Fitting a nanobody to an iron-molybdenum cofactor biosynthesis domain

A tryptophan on a helix, with a leucine beside it and a phenylalanine on a nearby strand, marks the site studied here. The target is a dinitrogenase iron-molybdenum cofactor biosynthesis domain-containing protein from Magnetospirillum, and the binder is a 119-residue nanobody. All structures and outcomes are computed predictions, untested by experiment.

Target sequence: MLDPAPHLKAAFATDSRNWVDADLAWSRHLMVYDVTLGGSDLLHARDYRTGDAADQLAAKLRVLGGCGVLFSTGLSDQTALTLSQAGIFPVVLEQRRPISAVLSRLQTLMRRDPPLWMCRVLRYGAPLHDPL

Starting nanobody: QVQLVESGGGLVQPGGSLRLSCAASGFTFSKAWMYWVRQAPGKGPEWLSHMSGSGAVIKYTDSVKGRFTISRDNAKNTLYLQMNSLKPDDTAVYYCVAFLVSDLGDHYWGQGTQVTVSS

Predicted structure:
Amino acid sequence: MLDPAPHLKAAFATDSRNWVDADLAWSRHLMVYDVTLGGSDLLHARDYRTGDAADQLAAKLRVLGGCGVLFSTGLSDQTALTLSQAGIFPVVLEQRRPISAVLSRLQTLMRRDPPLWMCRVLRYGAPLHDPL
Amino acid sequence: QVQLVESGGGLVQPGGSLRLSCAASGFTFSKAWMYWVRQAPGKGPEWLSHMSGSGAVIKYTDSVKGRFTISRDNAKNTLYLQMNSLKPDDTAVYYCVAFLVSDLGDHYWGQGTQVTVSS
Repeated sequence: MLDPAPHLKAAFATDSRNWVDADLAWSRHLMVYDVTLGGSDLLHARDYRTGDAADQLAAKLRVLGGCGVLFSTGLSDQTALTLSQAGIFPVVLEQRRPISAVLSRLQTLMRRDPPLWMCRVLRYGAPLHDPL
Repeated sequence: QVQLVESGGGLVQPGGSLRLSCAASGFTFSKAWMYWVRQAPGKGPEWLSHMSGSGAVIKYTDSVKGRFTISRDNAKNTLYLQMNSLKPDDTAVYYCVAFLVSDLGDHYWGQGTQVTVSS
């Protein structure tokens, strides 16, 4: 029996829709992609209006359910803990990056040398790296 | 250049304790996700624990929960693993690993420190 190809649901906090360029709490958009060895597909996008960031954060956390990773340029420690407890690895980028570049890099890592966080979220159960 | 140097390994009897240290340099330690990974003879690497740069997120594999404690001192650029109630099955080379977010896949490994648990 063949194992299914790995899928990684990756979420992006974004104001521009083209870049990872927002703090999660203040982001105007969340975009969720399905990343596979063959490509990436937008699963859904959510828009958020100016308003109470606390209410929007709760809504965003619900949208993030089932994702393996979140990319943002800002995230509080409490939110990072909440995400981690839900199985979502929280990545905070120091500089904005194109979403397309992040998606391409994720595919490259999935093919060849998955990082520790990726091995865990793909749920293979094996040690995180090949033997030395 | 990134350097991670583990220390504190050695020979210990079952039930004993050891405290491992990992001295880090060449990167902003307080922003890095830090990991402990071990590799027993003839086996693949096993993730044990990790923690976020601030220390707000900490996770353990089930086999070490309650016996091992990860901690960090960001002022000293040092990661620690306190290992209590050691068992022969804990015999392995223990590695400190840093994940720097900048390349999304950059992991830096120390050279490891040997821990041997036997009577």

Numbering runs sequentially along each chain rather than following an antibody scheme. The nanobody's CDR1 loop meets target Phe89 and Leu116, CDR2 meets the helix bearing target Asp77, and CDR3 stretches from target Trp117 to Arg97. Every substitution is in the binder, and each variant is built on and compared with the template, the best design so far.

True or false: Val57→Asn in CDR2 with Leu104→Val in CDR3 changes binding very little?

Prediction: False; binding deteriorates sharply, and the template stays. Binder Val57 rests on target Ala80 and Leu81, while binder Leu104 lies against target Phe71 and Arg105 and hydrogen-bonds through its backbone to target Trp117. The variant cannot be placed reliably, but a polar amide and a shorter branch plausibly suit these greasy contacts less well.

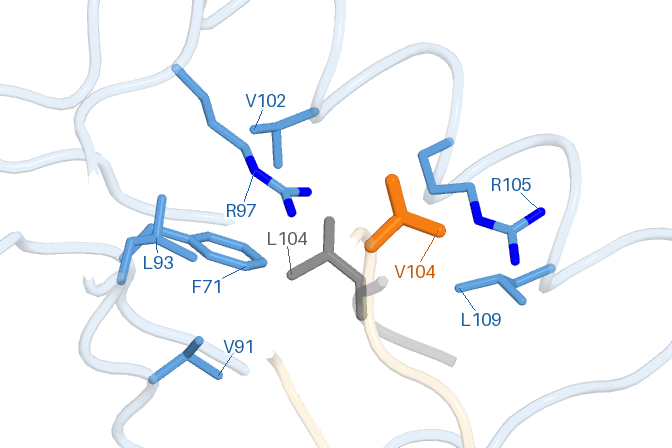
Leu104→Val laid onto the template's pose near target Phe71 and Arg105, with the old side chain gray, the new one orange and target residues blue. In every panel, a dashed line is a polar contact in that particular model; the description keeps to bonds found in a majority of the models.

Should I prioritize Ser102→Asn with Leu104→Asn, both in CDR3?

Prediction: No; binding falls steeply, so the template stands. Binder Ser102 makes a backbone hydrogen bond to target Arg97, which asparagine could in principle keep. With no trustworthy complex to inspect, suspicion falls on the polar group replacing leucine beside target Phe71.

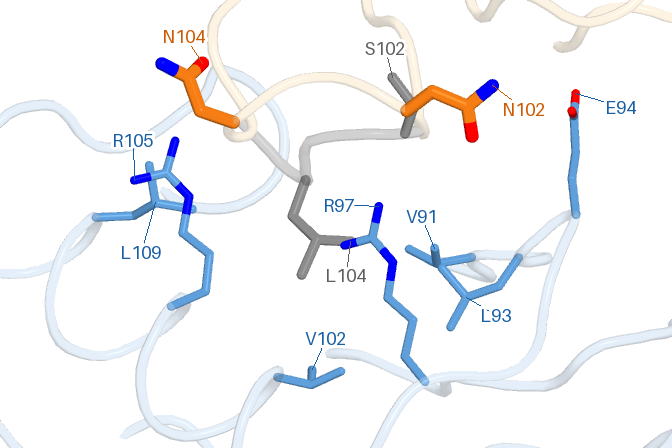
Ser102→Asn and Leu104→Asn laid onto the template's pose near target Leu93, Arg97 and Arg105.

Any binding penalty from Ser102→Tyr with Leu104→Tyr?

Prediction: Yes, a penalty, and neither is kept. Binder Tyr104 retains leucine's contacts and adds target Val91, Leu93, Val102 and Leu106. Binder Tyr102 leans on target Glu94 but loses the bond to target Arg97. The extra contact may not repay that loss.

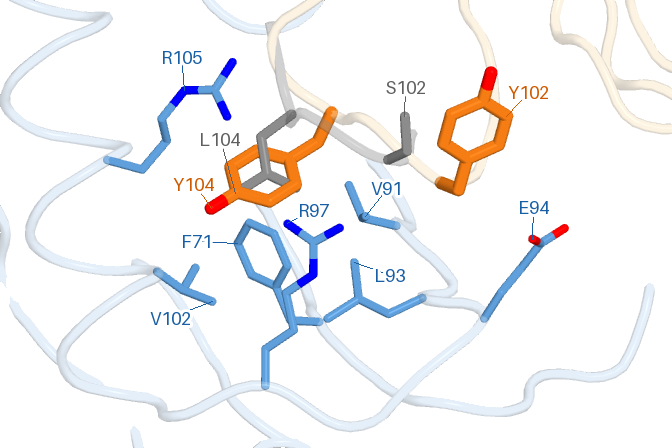
Ser102→Tyr and Leu104→Tyr among target Phe71, Leu93, Glu94 and Arg97.

True or false: Ser54→Thr in CDR2 with Leu104→Gly changes binding very little?

Prediction: False; binding deteriorates greatly, and the template stays. Threonine retains a hydroxyl like the one binder Ser54 offers target Asp77, whereas glycine removes the side chain facing target Phe71. That seems the likelier cause, though the variant's placement is too uncertain to tell.

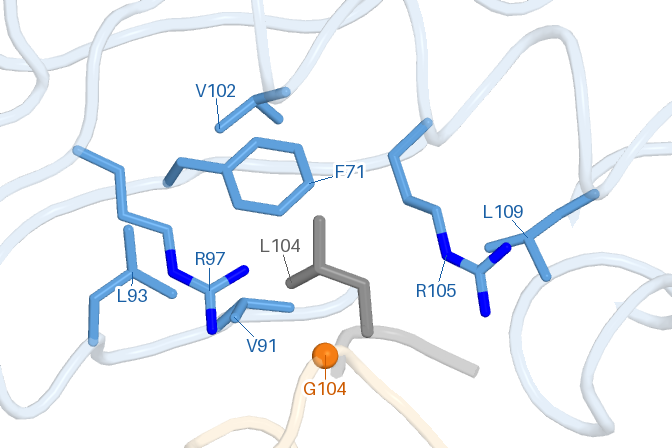
Leu104→Gly laid onto the template's pose near target Phe71 and Arg105.

Should I prioritize Val97→Ile with His107→Ser, at opposite ends of CDR3?

Prediction: No, leave them out; binding falls. Binder Ile97 touches target Leu116 as valine does. Binder His107 rests on target Pro115 and Leu116 and hydrogen-bonds to the latter's backbone, but serine only grazes them, probably being too short. The bond from binder Leu104 to target Trp117 also disappears.

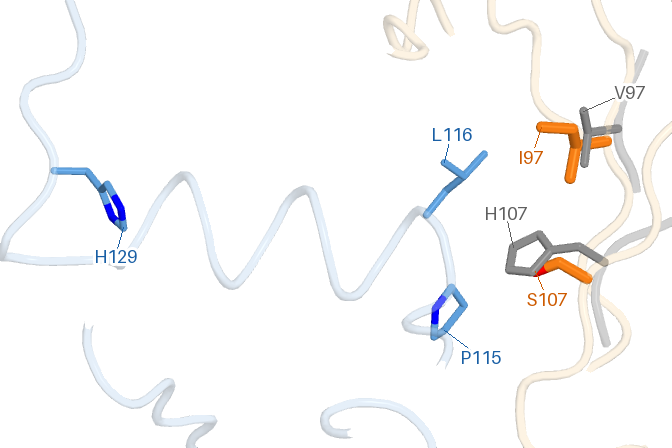
Val97→Ile and His107→Ser beside target Pro115 and Leu116.

Any binding penalty from Tyr35→Trp in CDR1 with Leu104→Lys?

Prediction: Yes, a heavy one, and the template stays. Binder Tyr35 sits against target Leu116, and tryptophan enlarges that ring. Lysine would bring a positive charge near target Arg105 and Phe71, plausibly a poor match, but no dependable complex emerges to separate the two effects.

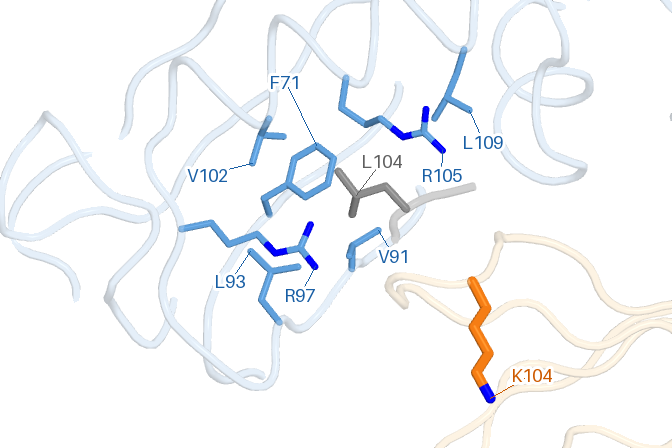
Leu104→Lys laid onto the template's pose near target Phe71, Arg97 and Arg105.

True or false: Phe99→Trp with Val101→Pro, both in CDR3, changes binding very little?

Prediction: False; binding improves, and this variant becomes the template. Binder Trp99 keeps phenylalanine's contacts with target Phe89 and Trp117 and reaches target Val91 and Pro115 too. Binder Pro101 only brushes target Leu93, where valine sits snugly, but may stiffen the loop. Binder Leu104 switches its backbone bond from target Trp117 to Arg105. Broader nonpolar coverage could explain the gain, though neither substitution is tested alone.

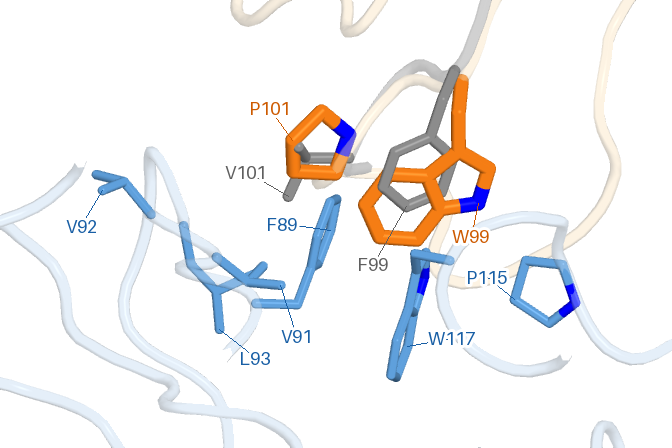
Phe99→Trp and Val101→Pro among target Phe89, Val91, Leu93, Pro115 and Trp117.

Should I prioritize Leu104→Trp with Gly105→Phe in CDR3?

Prediction: No; binding falls, and the template stands. Binder Trp104 gains target Leu93 but loses Phe71 and the backbone bond to Arg105. Binder Phe105 settles on target Arg105 and Leu109, which glycine hardly reaches, while binder Trp99 leaves target Pro115. Adjacent large rings may push the loop out of position.

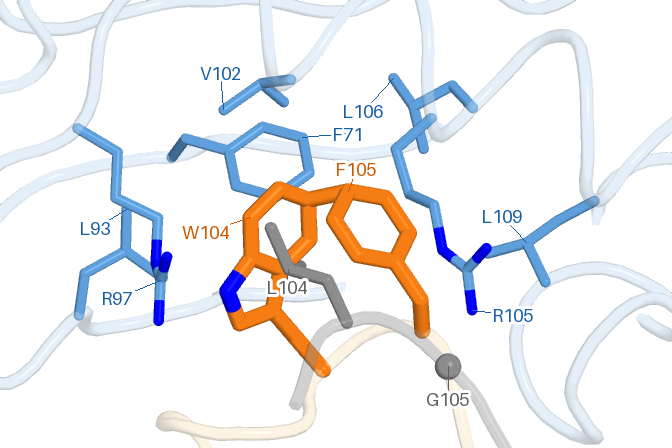
Leu104→Trp and Gly105→Phe among target Phe71, Leu93, Arg105 and Leu109.

Any binding penalty from Ala56→Thr in CDR2 with Leu104→Phe?

Prediction: Yes, a large one, so both are dropped. Binder Thr56 keeps alanine's contact with target Asp77 and adds a hydrogen bond. Binder Phe104 still meets target Phe71 and Val102, but loses Arg97 and the backbone bond to Arg105. These changes do not fully explain so large a fall.

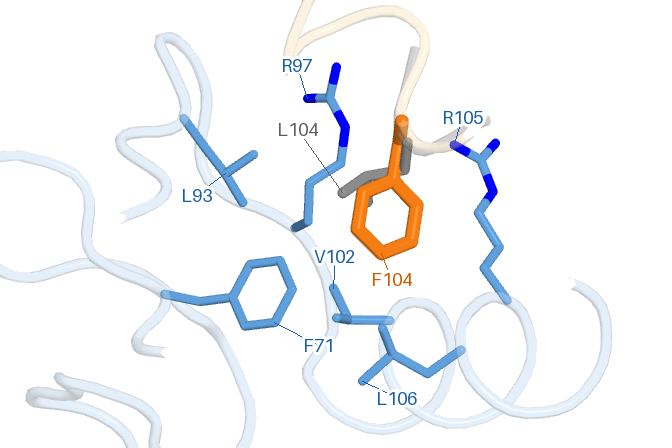
Leu104→Phe among target Phe71, Arg97, Val102 and Arg105.

True or false: Tyr35→Trp with Ser102→Gln changes binding very little?

Prediction: False; binding improves, giving a new template. Binder Trp35 extends tyrosine's contact with target Leu116 to Phe89 and Trp117. Binder Gln102 keeps the backbone bond to target Arg97, and its longer side chain hydrogen-bonds to the backbone of target Glu94 and Gln95. Either could contribute. Trp35's presence here suggests that lysine was the trouble in their earlier pairing, although the template has since changed.

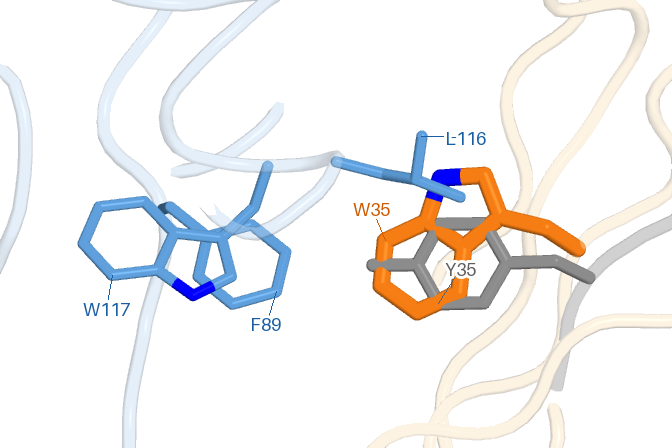
Tyr35→Trp against target Phe89, Leu116 and Trp117.

Should I prioritize Val57→Ile with Gln102→Glu?

Prediction: No; binding falls, and neither is kept. Binder Ile57 adds target Ser84 and Pro90 to valine's contacts. Binder Glu102 gains a salt bridge with target Arg97 but loses the bond to the Gln95 backbone, and binder Leu104 leaves target Arg97. Glutamine may suit this loop better because its amide can donate hydrogen bonds as well as accept them.

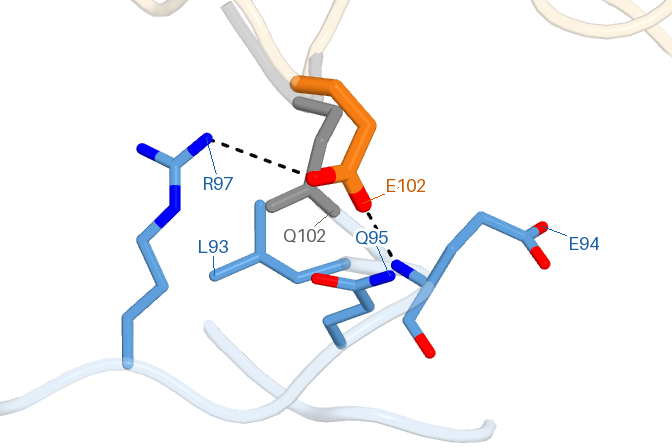
Gln102→Glu beside target Glu94, Gln95 and Arg97.

Any binding penalty from Ser54→Ile with Gly105→Leu?

Prediction: Yes, a severe one, and the template stays. Binder Ile54 has no hydroxyl to bond with target Asp77. Binder Leu105 merely skims target Arg105, while binder Leu104 loses target Phe71 and binder His107 loses its bond to target Leu116. Both CDR2 and CDR3 appear loosened.

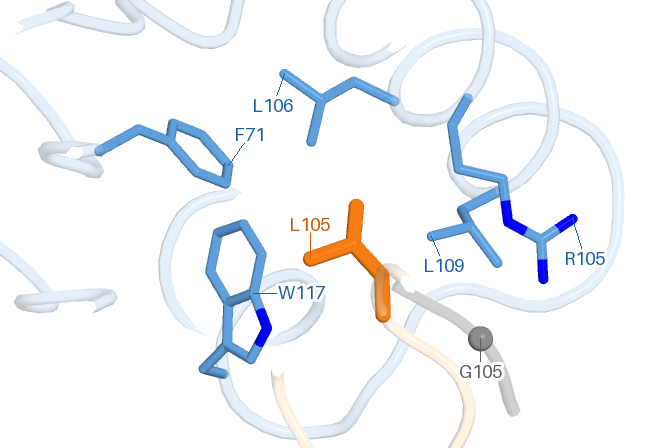
Gly105→Leu near target Phe71, Arg105 and Leu109.

True or false: His50→Asp in CDR2 with Asp106→Asn in CDR3 changes binding very little?

Prediction: True, and the template is unchanged. The original residues scarcely touch the target. Binder Asp50 forms a salt bridge with target Arg120, and binder Asn106 hydrogen-bonds to the backbone of target Asp113. Such bonds may only repay the cost of displacing water.

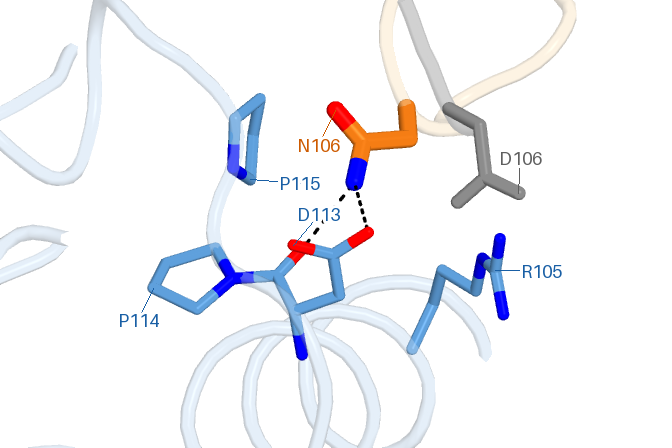
Asp106→Asn near target Arg105 and Asp113.

Should I prioritize Asp103→Glu with His107→Asp, both in CDR3?

Prediction: Yes; binding rises, and this variant becomes the template. Binder Glu103, like the aspartate by this stage, only grazes target Arg97, and it also brushes target Arg105. Binder Asp107 keeps histidine's contact with target Pro115 and its bond to the Leu116 backbone. The whole pose shifts: binder Gln102 gains a bond to the target Val92 backbone, while binder Leu104 leaves target Arg97. The benefit may come from this reseating, as the new side chains' contacts explain little.

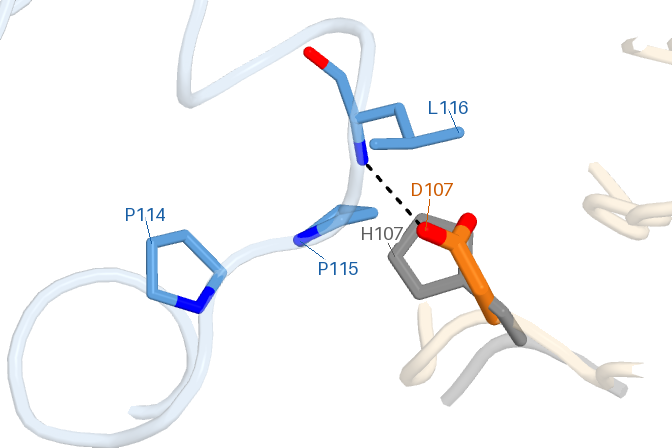
His107→Asp beside target Pro115 and Leu116.

Any binding penalty from Trp99→Phe with Gly105→Leu?

Prediction: Yes, a penalty, so the template stands. Binder Phe99 falls short of target Pro115. Binder Leu105 now meets target Phe71 and Arg105, while binder Leu104 loses target Phe71 and Val102, suggesting that the neighbors compete for space. A new salt bridge from binder Asp106 to target Arg105 does not rescue the variant.

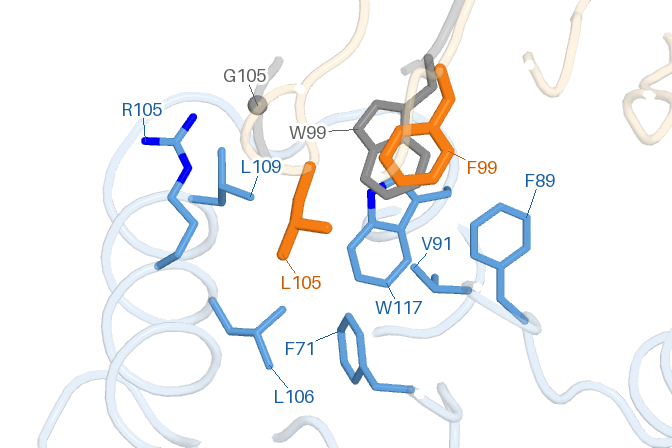
Trp99→Phe and Gly105→Leu among target Phe71, Phe89, Arg105 and Trp117.

True or false: Ser54→Leu with Val57→Gly changes binding very little?

Prediction: False; binding deteriorates sharply, and both are dropped. Binder Leu54 cannot hydrogen-bond to target Asp77, and binder Ala56 loses that residue too. Binder Gly57 gives up nearly all of valine's contact with target Ala80, Leu81 and Ser84. CDR2 seems to lose its hold on the helix.

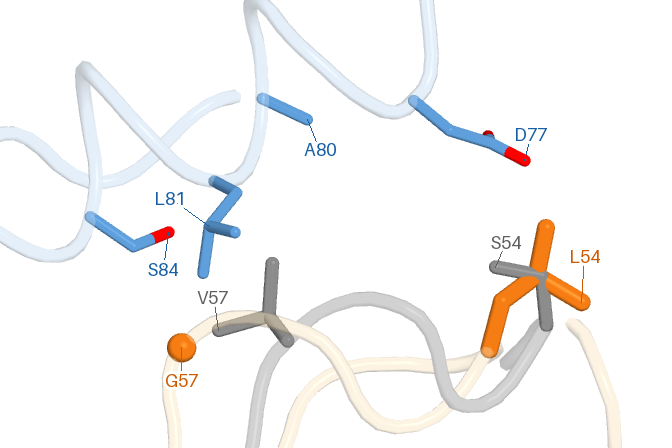
Ser54→Leu and Val57→Gly facing target Asp77, Ala80, Leu81 and Ser84.

Should I prioritize Val97→Leu with Leu104→Asn?

Prediction: No; binding falls steeply, and the template stays. The complex is too uncertain to read. Leucine may crowd target Leu116 where binder Val97 fits, and asparagine again puts a polar group where binder Leu104 meets target Phe71 and Val102.

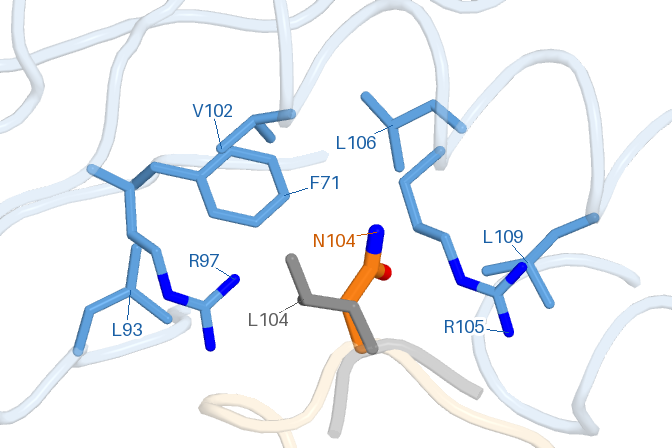
Leu104→Asn laid onto the template's pose near target Phe71, Val102 and Arg105.

The best design carries Tyr35→Trp, Phe99→Trp, Val101→Pro, Ser102→Gln, Asp103→Glu and His107→Asp. It is predicted to bind far better than the starting nanobody, with a confidently modelled interface.

Final nanobody: QVQLVESGGGLVQPGGSLRLSCAASGFTFSKAWMWWVRQAPGKGPEWLSHMSGSGAVIKYTDSVKGRFTISRDNAKNTLYLQMNSLKPDDTAVYYCVAWLPQELGDDYWGQGTQVTVSS

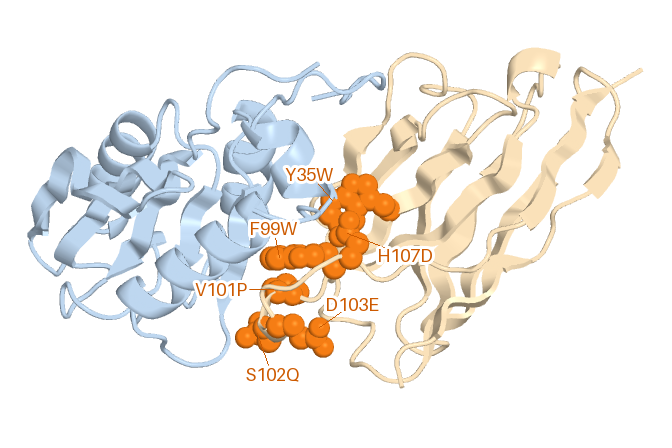
The final complex, with the target pale blue, the binder pale orange and side chains that differ from the start as orange spheres.

What does this target want? The predictions favor broad aromatic side chains, binder Trp33, Trp35 and Trp99, over the patch around target Phe89, Leu116 and Trp117. They favor leucine at binder position 104, against target Phe71 and Val102, with glycine next door. Every variant replacing either fares worse, though always with a second substitution present.

Around that core, they favor binder Gln102 bonding to the backbone of the target's Val92 to Arg97 stretch, and binder Asp107 bonding to the backbone of target Leu116. In CDR2 they favor a small hydroxyl at position 54 for target Asp77 and valine at 57 for target Ala80 and Leu81. They argue against small, polar or aromatic residues at binder position 104, bulk at 105, greasy side chains at 54, and assuming that an added salt bridge will strengthen binding.